User: The target is an HD domain-containing protein from Methylocystaceae.

Target sequence: MSTIDRAIEIATEAHAGQTDKAGEPYILHPLRVAACLPEGEARIVGVLHDVVEDTPWTIEQLRAEGFSEAVLAGVDAVTRRDGESYGDFIVRAGRDPIGREVKIADLADNMDLSRLTEVTEKDRRRRVKYQGALALLS

Starting binder: MEESEEVKEIIKFLKELAKSENGADALLDVVEEVVKIFKNVREKSDDPEEKKKFEVFYRRLMQKIHELFAEIIKRRRREEER

A model of the two together, with the target as the first chain:
Amino acid sequence: MSTIDRAIEIATEAHAGQTDKAGEPYILHPLRVAACLPEGEARIVGVLHDVVEDTPWTIEQLRAEGFSEAVLAGVDAVTRRDGESYGDFIVRAGRDPIGREVKIADLADNMDLSRLTEVTEKDRRRRVKYQGALALLS
Amino acid sequence: MEESEEVKEIIKFLKELAKSENGADALLDVVEEVVKIFKNVREKSDDPEEKKKFEVFYRRLMQKIHELFAEIIKRRRREEER
Repeated sequence: MSTIDRAIEIATEAHAGQTDKAGEPYILHPLRVAACLPEGEARIVGVLHDVVEDTPWTIEQLRAEGFSEAVLAGVDAVTRRDGESYGDFIVRAGRDPIGREVKIADLADNMDLSRLTEVTEKDRRRRVKYQGALALLS
Repeated sequence: MEESEEVKEIIKFLKELAKSENGADALLDVVEEVVKIFKNVREKSDDPEEKKKFEVFYRRLMQKIHELFAEIIKRRRREEER
């Protein structure tokens, strides 16, 4: 059975070389998200939540690592699918109890960065989208 | 940059947490508190100098925590090679 240590190891390696909009290591985002979640499976999903979406990792590779089916379902719930509208994605993520908690924490972290020094029209549209998603999940 | 005695004590505490059997979860608990403190300062403070000091503190602390996670991973790998 894989642990939070293994999840952090995977996410750290998978996101290596990736940066956020402020130029900080991307891994700090999943760590902050996980920190806001209860210890156990939800925290593991928080750490891994962008691994499948943003890296070559797959759900099947995570299964091979020994993560529980609840963890795999949570990661899958928060990984947007090809052709899936954002609204349908948010509704689907909210159906999984772990996925819902993780997506709420993820949106909260993303919106904290919305106070960047320069706010573009693209940033404003993204913030409105995030606010709507948070309302649907709350 | 000169660190306060409080910052030095916090860093020492984090190093001890990282060595514990449940070090990763213990560090994440600290990350949660750091995030809460930073949000409170950003939302409540109207003093630009206070905000700058807390931003510097936040970045330093998060960088140290990131380094400690890397040390936990490295230590685990060494144990697996034995």

Advisor: None of these binders has been made or tested, so every structure and outcome is a prediction.

User: What do the binder mutations L28F and R59F do?

Advisor: The variant is far less likely to bind, by the model. In helix 2, F28 adds target I8, A34 and V47 to leucine's contacts. In helix 3, F59 trades a salt bridge with target E24 for packing. The contacts leave the drop unexplained.

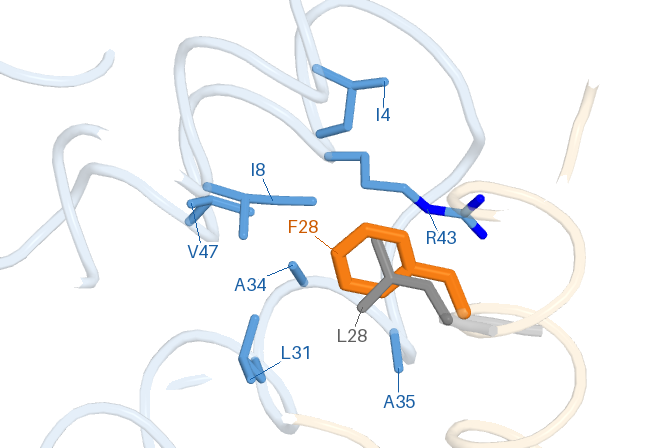
L28F beside target I8, A34 and V47, with the old side chain gray, the new orange and the target blue. Here and below, any dashes link polar atoms that lie close in one sampled model; some don't hold up in repeat predictions, and the text doesn't count them.

User: What about E55I, R59F and M62Q, all in helix 3?

Advisor: The calculation strongly disfavors them. I55 only grazes target S114 and R115, F59 again gives up the salt bridge, and Q62 hydrogen-bonds to target R32. No single mutation can be blamed from this.

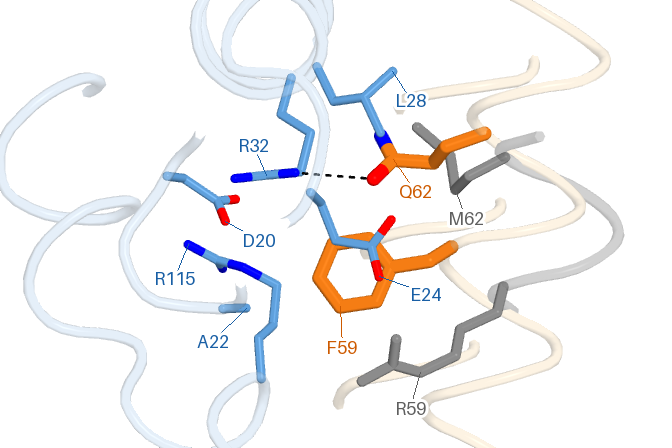
R59F and M62Q near target E24, R32 and R115.

User: And D29Q with F69V?

Advisor: Binding becomes much less likely in the model. Q29 loses aspartate's salt bridge to target R43. V69 keeps target I8 but loses L31, so valine may be too short for this hydrophobic patch.

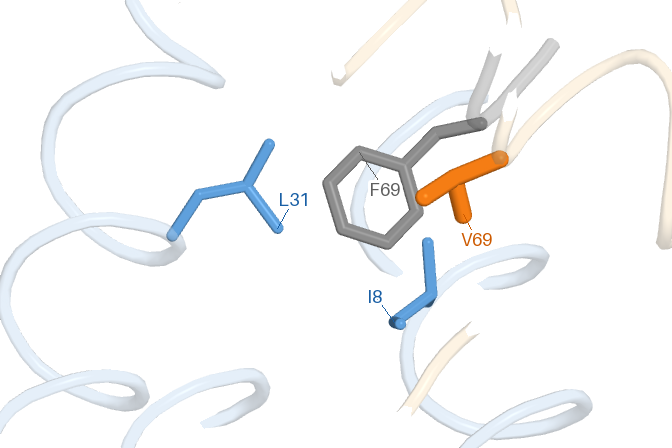
F69V with target I8 and L31.

User: How does M62Q fare alone?

Advisor: It is heavily disfavored, with no reliable predicted pose. Methionine only brushes target L28 and R32, so its contacts explain little, though a polar amide may suit that spot poorly.

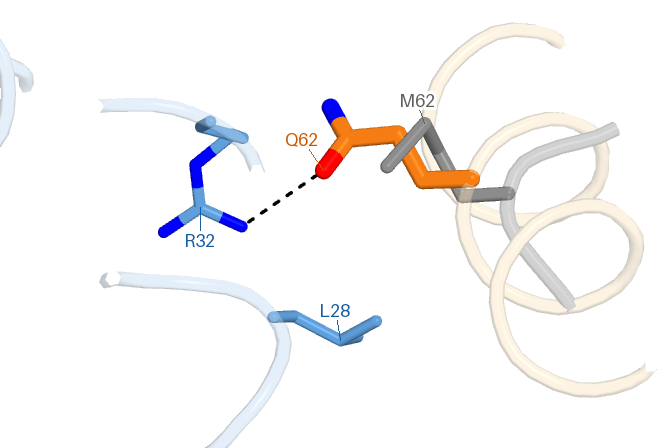
M62Q with target L28 and R32.

User: What happens with R42Q, F69H and R77H?

Advisor: The model makes binding far less likely, and the pose shifts. Q42 loses the salt bridge to target D112, and H69 loses target L31. H77 replaces salt bridges to target E9 and E13 with a hydrogen bond to E9. Weaker charge pairing and packing may both contribute.

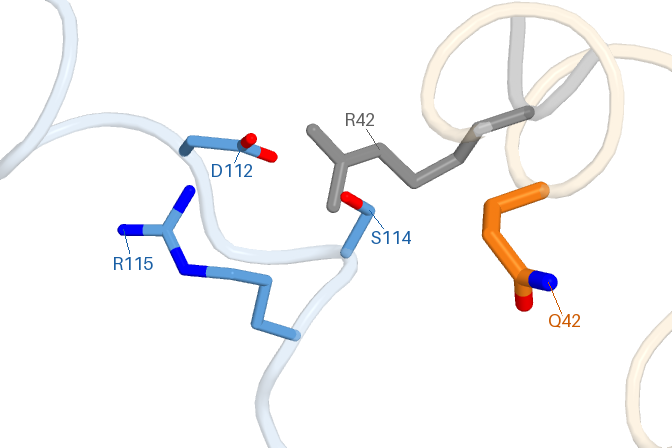
R42Q with target D112, S114 and R115.

User: And A24R, R42H and R77N?

Advisor: These are strongly disfavored, and the model cannot place the binder reliably. Two arginines that paired with target acids disappear, while a bulky new one arrives where alanine skimmed target I4, D5 and I8.

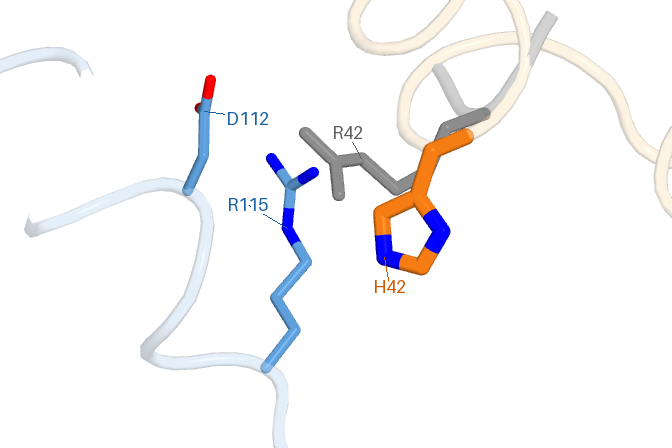
R42H laid onto the earlier pose, near target D112 and R115.

User: What about D25Q, E32F and R76E?

Advisor: This variant is much less likely to bind, by the model, and has no dependable pose. It removes D25's salt bridge to target R43, puts a ring where E32 met target A35, and sets an acid near target D5, which could repel it.

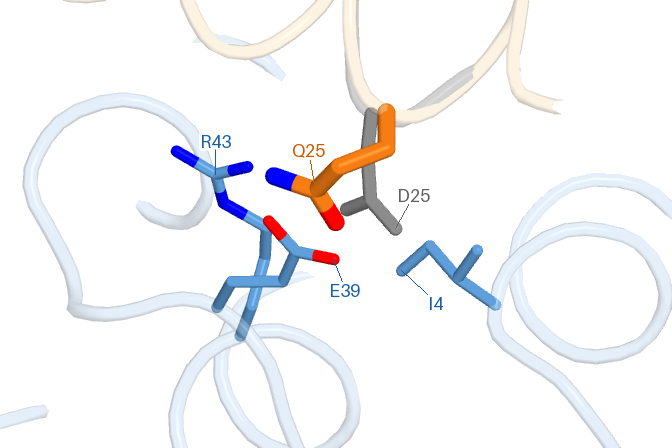
D25Q laid onto the earlier pose, near target I4, E39 and R43.

User: How do A24I, S45T and R76H do?

Advisor: The calculation disfavors them sharply, leaving the pose uncertain. Isoleucine might crowd target I4, D5 and I8. Loop residue S45 has no stable contact beforehand, and R76 rests against target D5. The cause is unresolved.

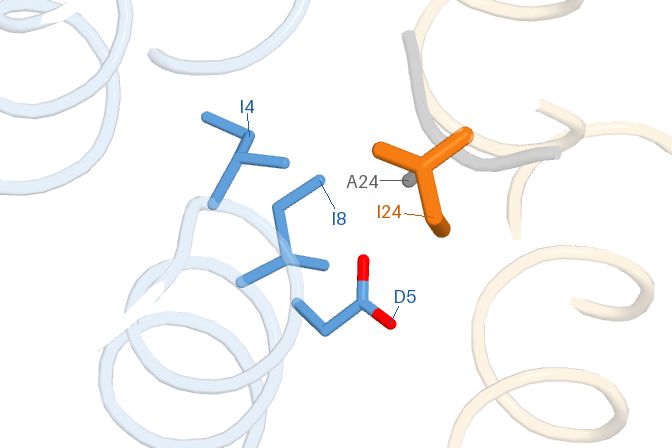
A24I with target I4, D5 and I8.

User: What about E55I, R59F and A70L?

Advisor: The calculation favors this variant, which becomes the best design so far. Positions 55 and 70, previously without steady contacts, now pack: I55 against target R115 and T117, L70 against T12. F59 trades its salt bridge for packing on target A22, E24, L28 and R115. The first two mutations fared badly alongside M62Q, so keeping methionine, adding leucine or both may make the difference.

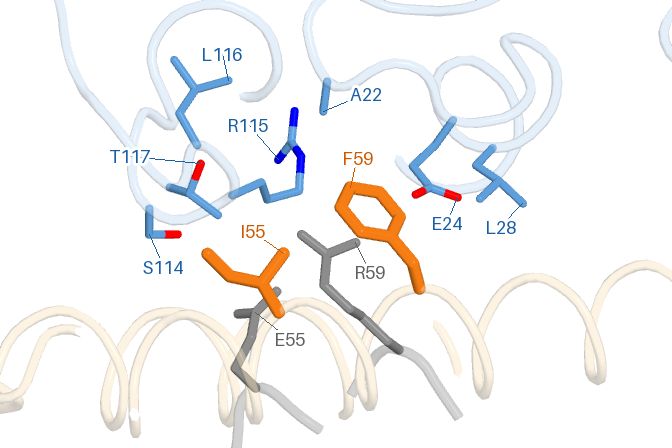
R59F and E55I with target A22, E24, R115 and T117.

User: On that design, what do L28I, Y58D and H66S do?

Advisor: They make binding far less likely in the model. I28 keeps leucine's partners, but D58 loses tyrosine's hydrogen bond to target R32. S66 loses histidine's bond to target T12 and scarcely reaches I27 and L31. The shorter side chains probably leave gaps.

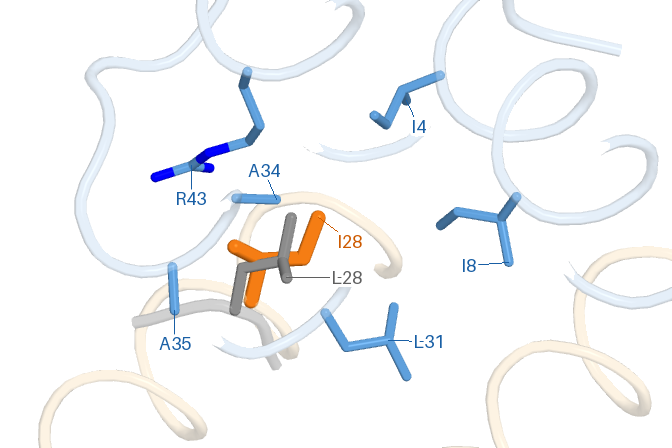
L28I with target I4, A35 and R43.

User: And D29N?

Advisor: Predicted binding is essentially unchanged, so D29 stays. A hydrogen bond replaces the salt bridge to target R43, perhaps offset by relief of repulsion from target E39.

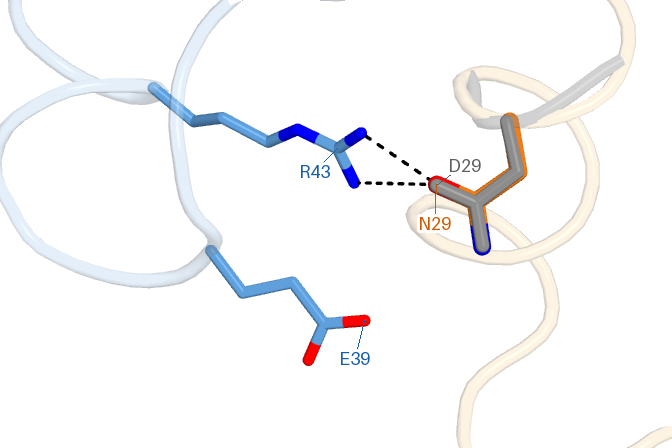
D29N with target E39 and R43.

User: What about Y58R with F69D?

Advisor: The pair is heavily disfavored, with no trustworthy modelled pose. Arginine would face target R32 and R115, both positive, and aspartate would put a charge against hydrophobic I8 and L31. Either could be costly.

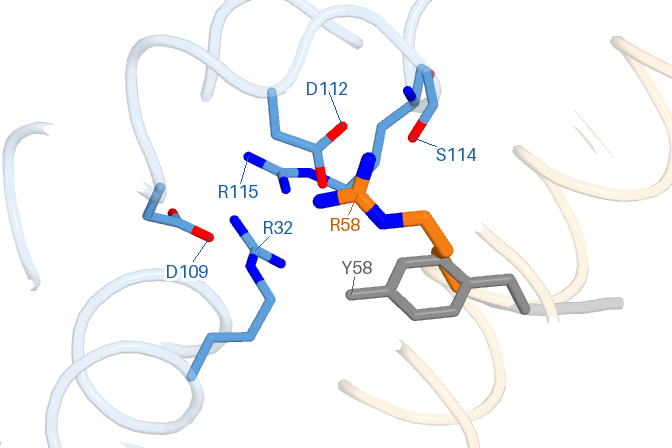
Y58R laid onto the earlier pose, near target R32 and R115.

User: How about L28N, R42A and R77H?

Advisor: By the model, binding is much less likely, and no clear pose emerges. Asparagine is a polar substitute for leucine against target I4 and A35. Alanine cannot make R42's bond to the target S114 backbone, and histidine probably forfeits the salt bridge to target E9.

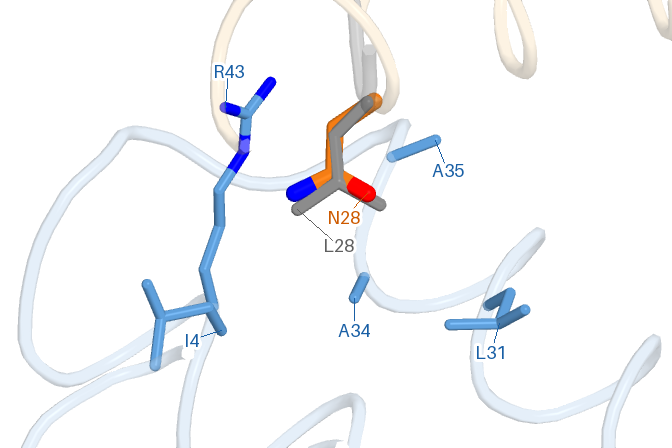
L28N laid onto the earlier pose, near target I4, A35 and R43.

User: And M62Q with H66P?

Advisor: The calculation strongly disfavors both together and finds no convincing pose. M62Q was already costly alone. Proline may also distort helix 3, and it removes the histidine that touches target T12, I27 and L31.

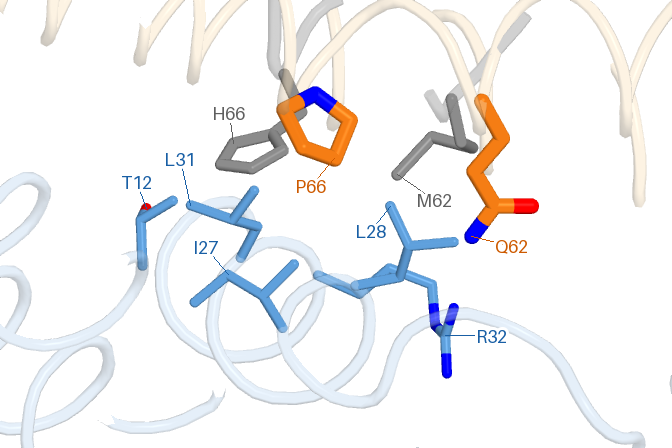
H66P and M62Q with target T12, I27, L28 and L31.

User: What does Q63R do?

Advisor: It makes binding more likely, by the model, and is kept. This helix 3 position still packs on target P25, while its hydrogen bond to E24 becomes a salt bridge. Arginine plausibly restores the charge pairing that R59 once supplied.

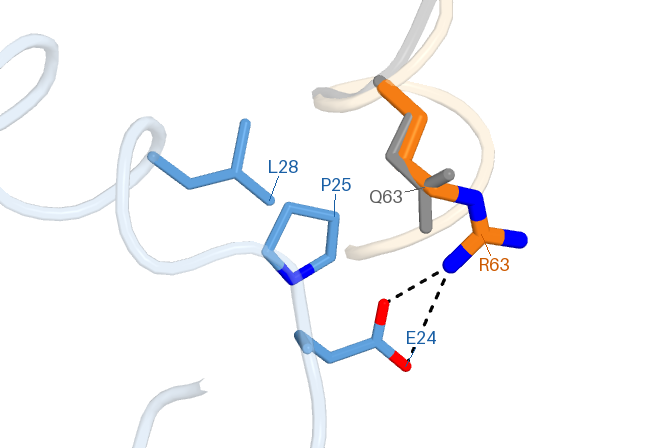
Q63R with target E24, P25 and L28.

User: What about D25W, H66F and R77K?

Advisor: They are disfavored by a wide margin in the calculation. W25 packs more broadly but loses the salt bridge to target R43, and F66 adds target L28 but loses the hydrogen bond to T12. K77 still pairs with target E9. The extra packing may not repay the lost polar bonds.

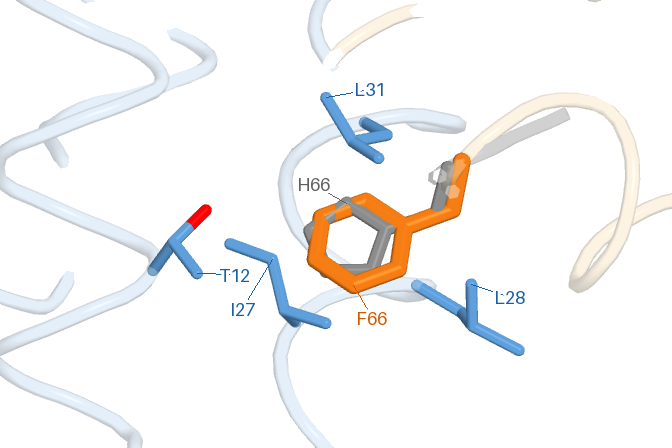
H66F with target T12, I27, L28 and L31.

User: And L28F with Y58H?

Advisor: This pair is favored by the calculation and gives the best design so far. F28 gains target I8 and A34, though it loses L31. H58 keeps target R115 but drops the bond to R32, and binder D25 loses its salt bridge. The ring may fill the hydrophobic patch better, but L28F was disfavored with R59F on the starting design, so context seems to matter.

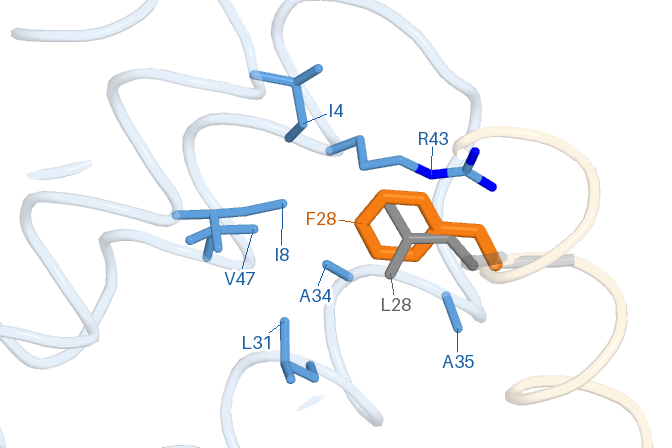
L28F with target I4, I8, A34 and A35.

User: What do F28Q, V31A and H58Y do?

Advisor: Binding is far less likely in the model, which settles on no pose. Glutamine replaces the ring on the hydrophobic patch, and alanine shortens the side chain touching target R32 and A35. These are likelier causes than Y58, which earlier designs tolerated.

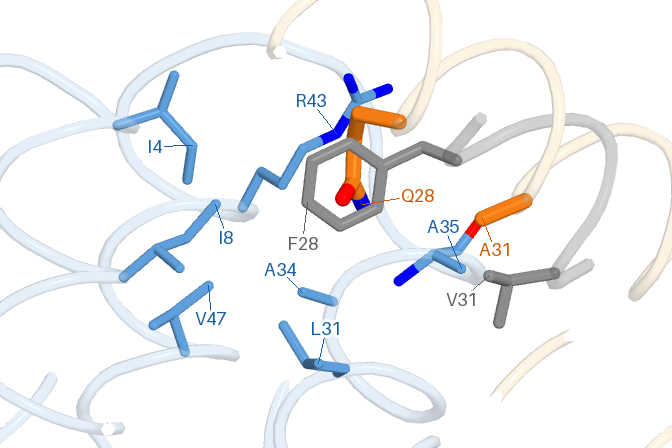
F28Q and V31A with target I4, I8, R32 and A35.

User: What about S20R, V35N and R76H?

Advisor: The model rates this variant more likely to bind, so all three stay. N35 keeps valine's packing on target R32 and adds a hydrogen bond to its backbone. H76 swaps a salt bridge with target D5 for a hydrogen bond, and loop position 20 still makes no steady contact. Binder D25 regains target R43. No mutation can be credited alone.

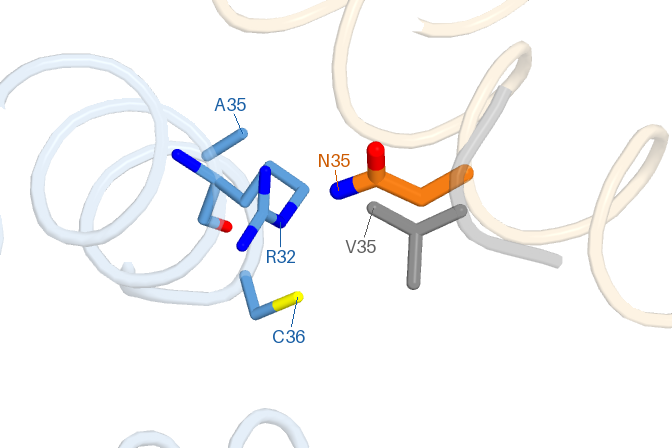
V35N with target R32, A35 and C36.

User: Which design is best overall?

Advisor: That last variant, which is far more likely to bind than the starting design, by the model, and has a confidently predicted interface. It carries S20R, L28F, V35N, E55I, Y58H, R59F, Q63R, A70L and R76H.

Final binder: MEESEEVKEIIKFLKELAKRENGADALFDVVEEVNKIFKNVREKSDDPEEKKKFIVFHFRLMRKIHELFLEIIKRHRREEER

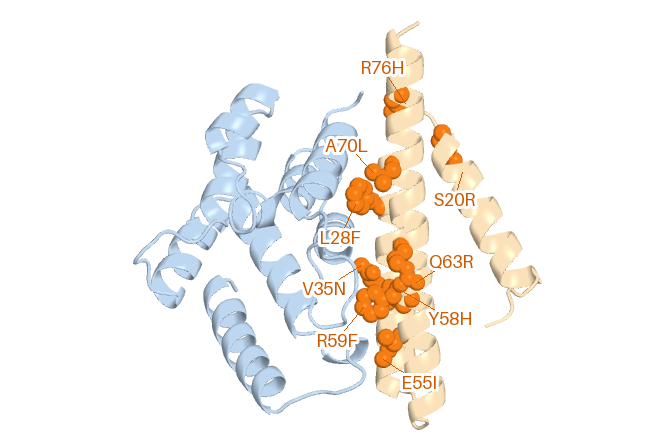
The final complex, with the target pale blue, the binder pale orange and the changed side chains as orange spheres.

User: What does this target want from a binder?

Advisor: The predictions favor large hydrophobic side chains at binder positions 28 and 69, covering target I4, I8, L31 and A35. Along helix 3, they favor nonpolar packing from I55, F59, M62 and L70, with H66 both packing and hydrogen-bonding to target T12.

Around that core, they favor matched charges: binder R63 with target E24, R77 with E9, R42 with D112, and D25 with R43. Position 29 accepts aspartate or asparagine, and N35 and H76 supply hydrogen bonds.

The calculations argue against glutamine at 62, polar residues at 28, small or polar ones at 69, and replacing H66 or R42. Only M62Q and Q63R show a clear effect in isolation, so the other preferences are inferred from combined mutations.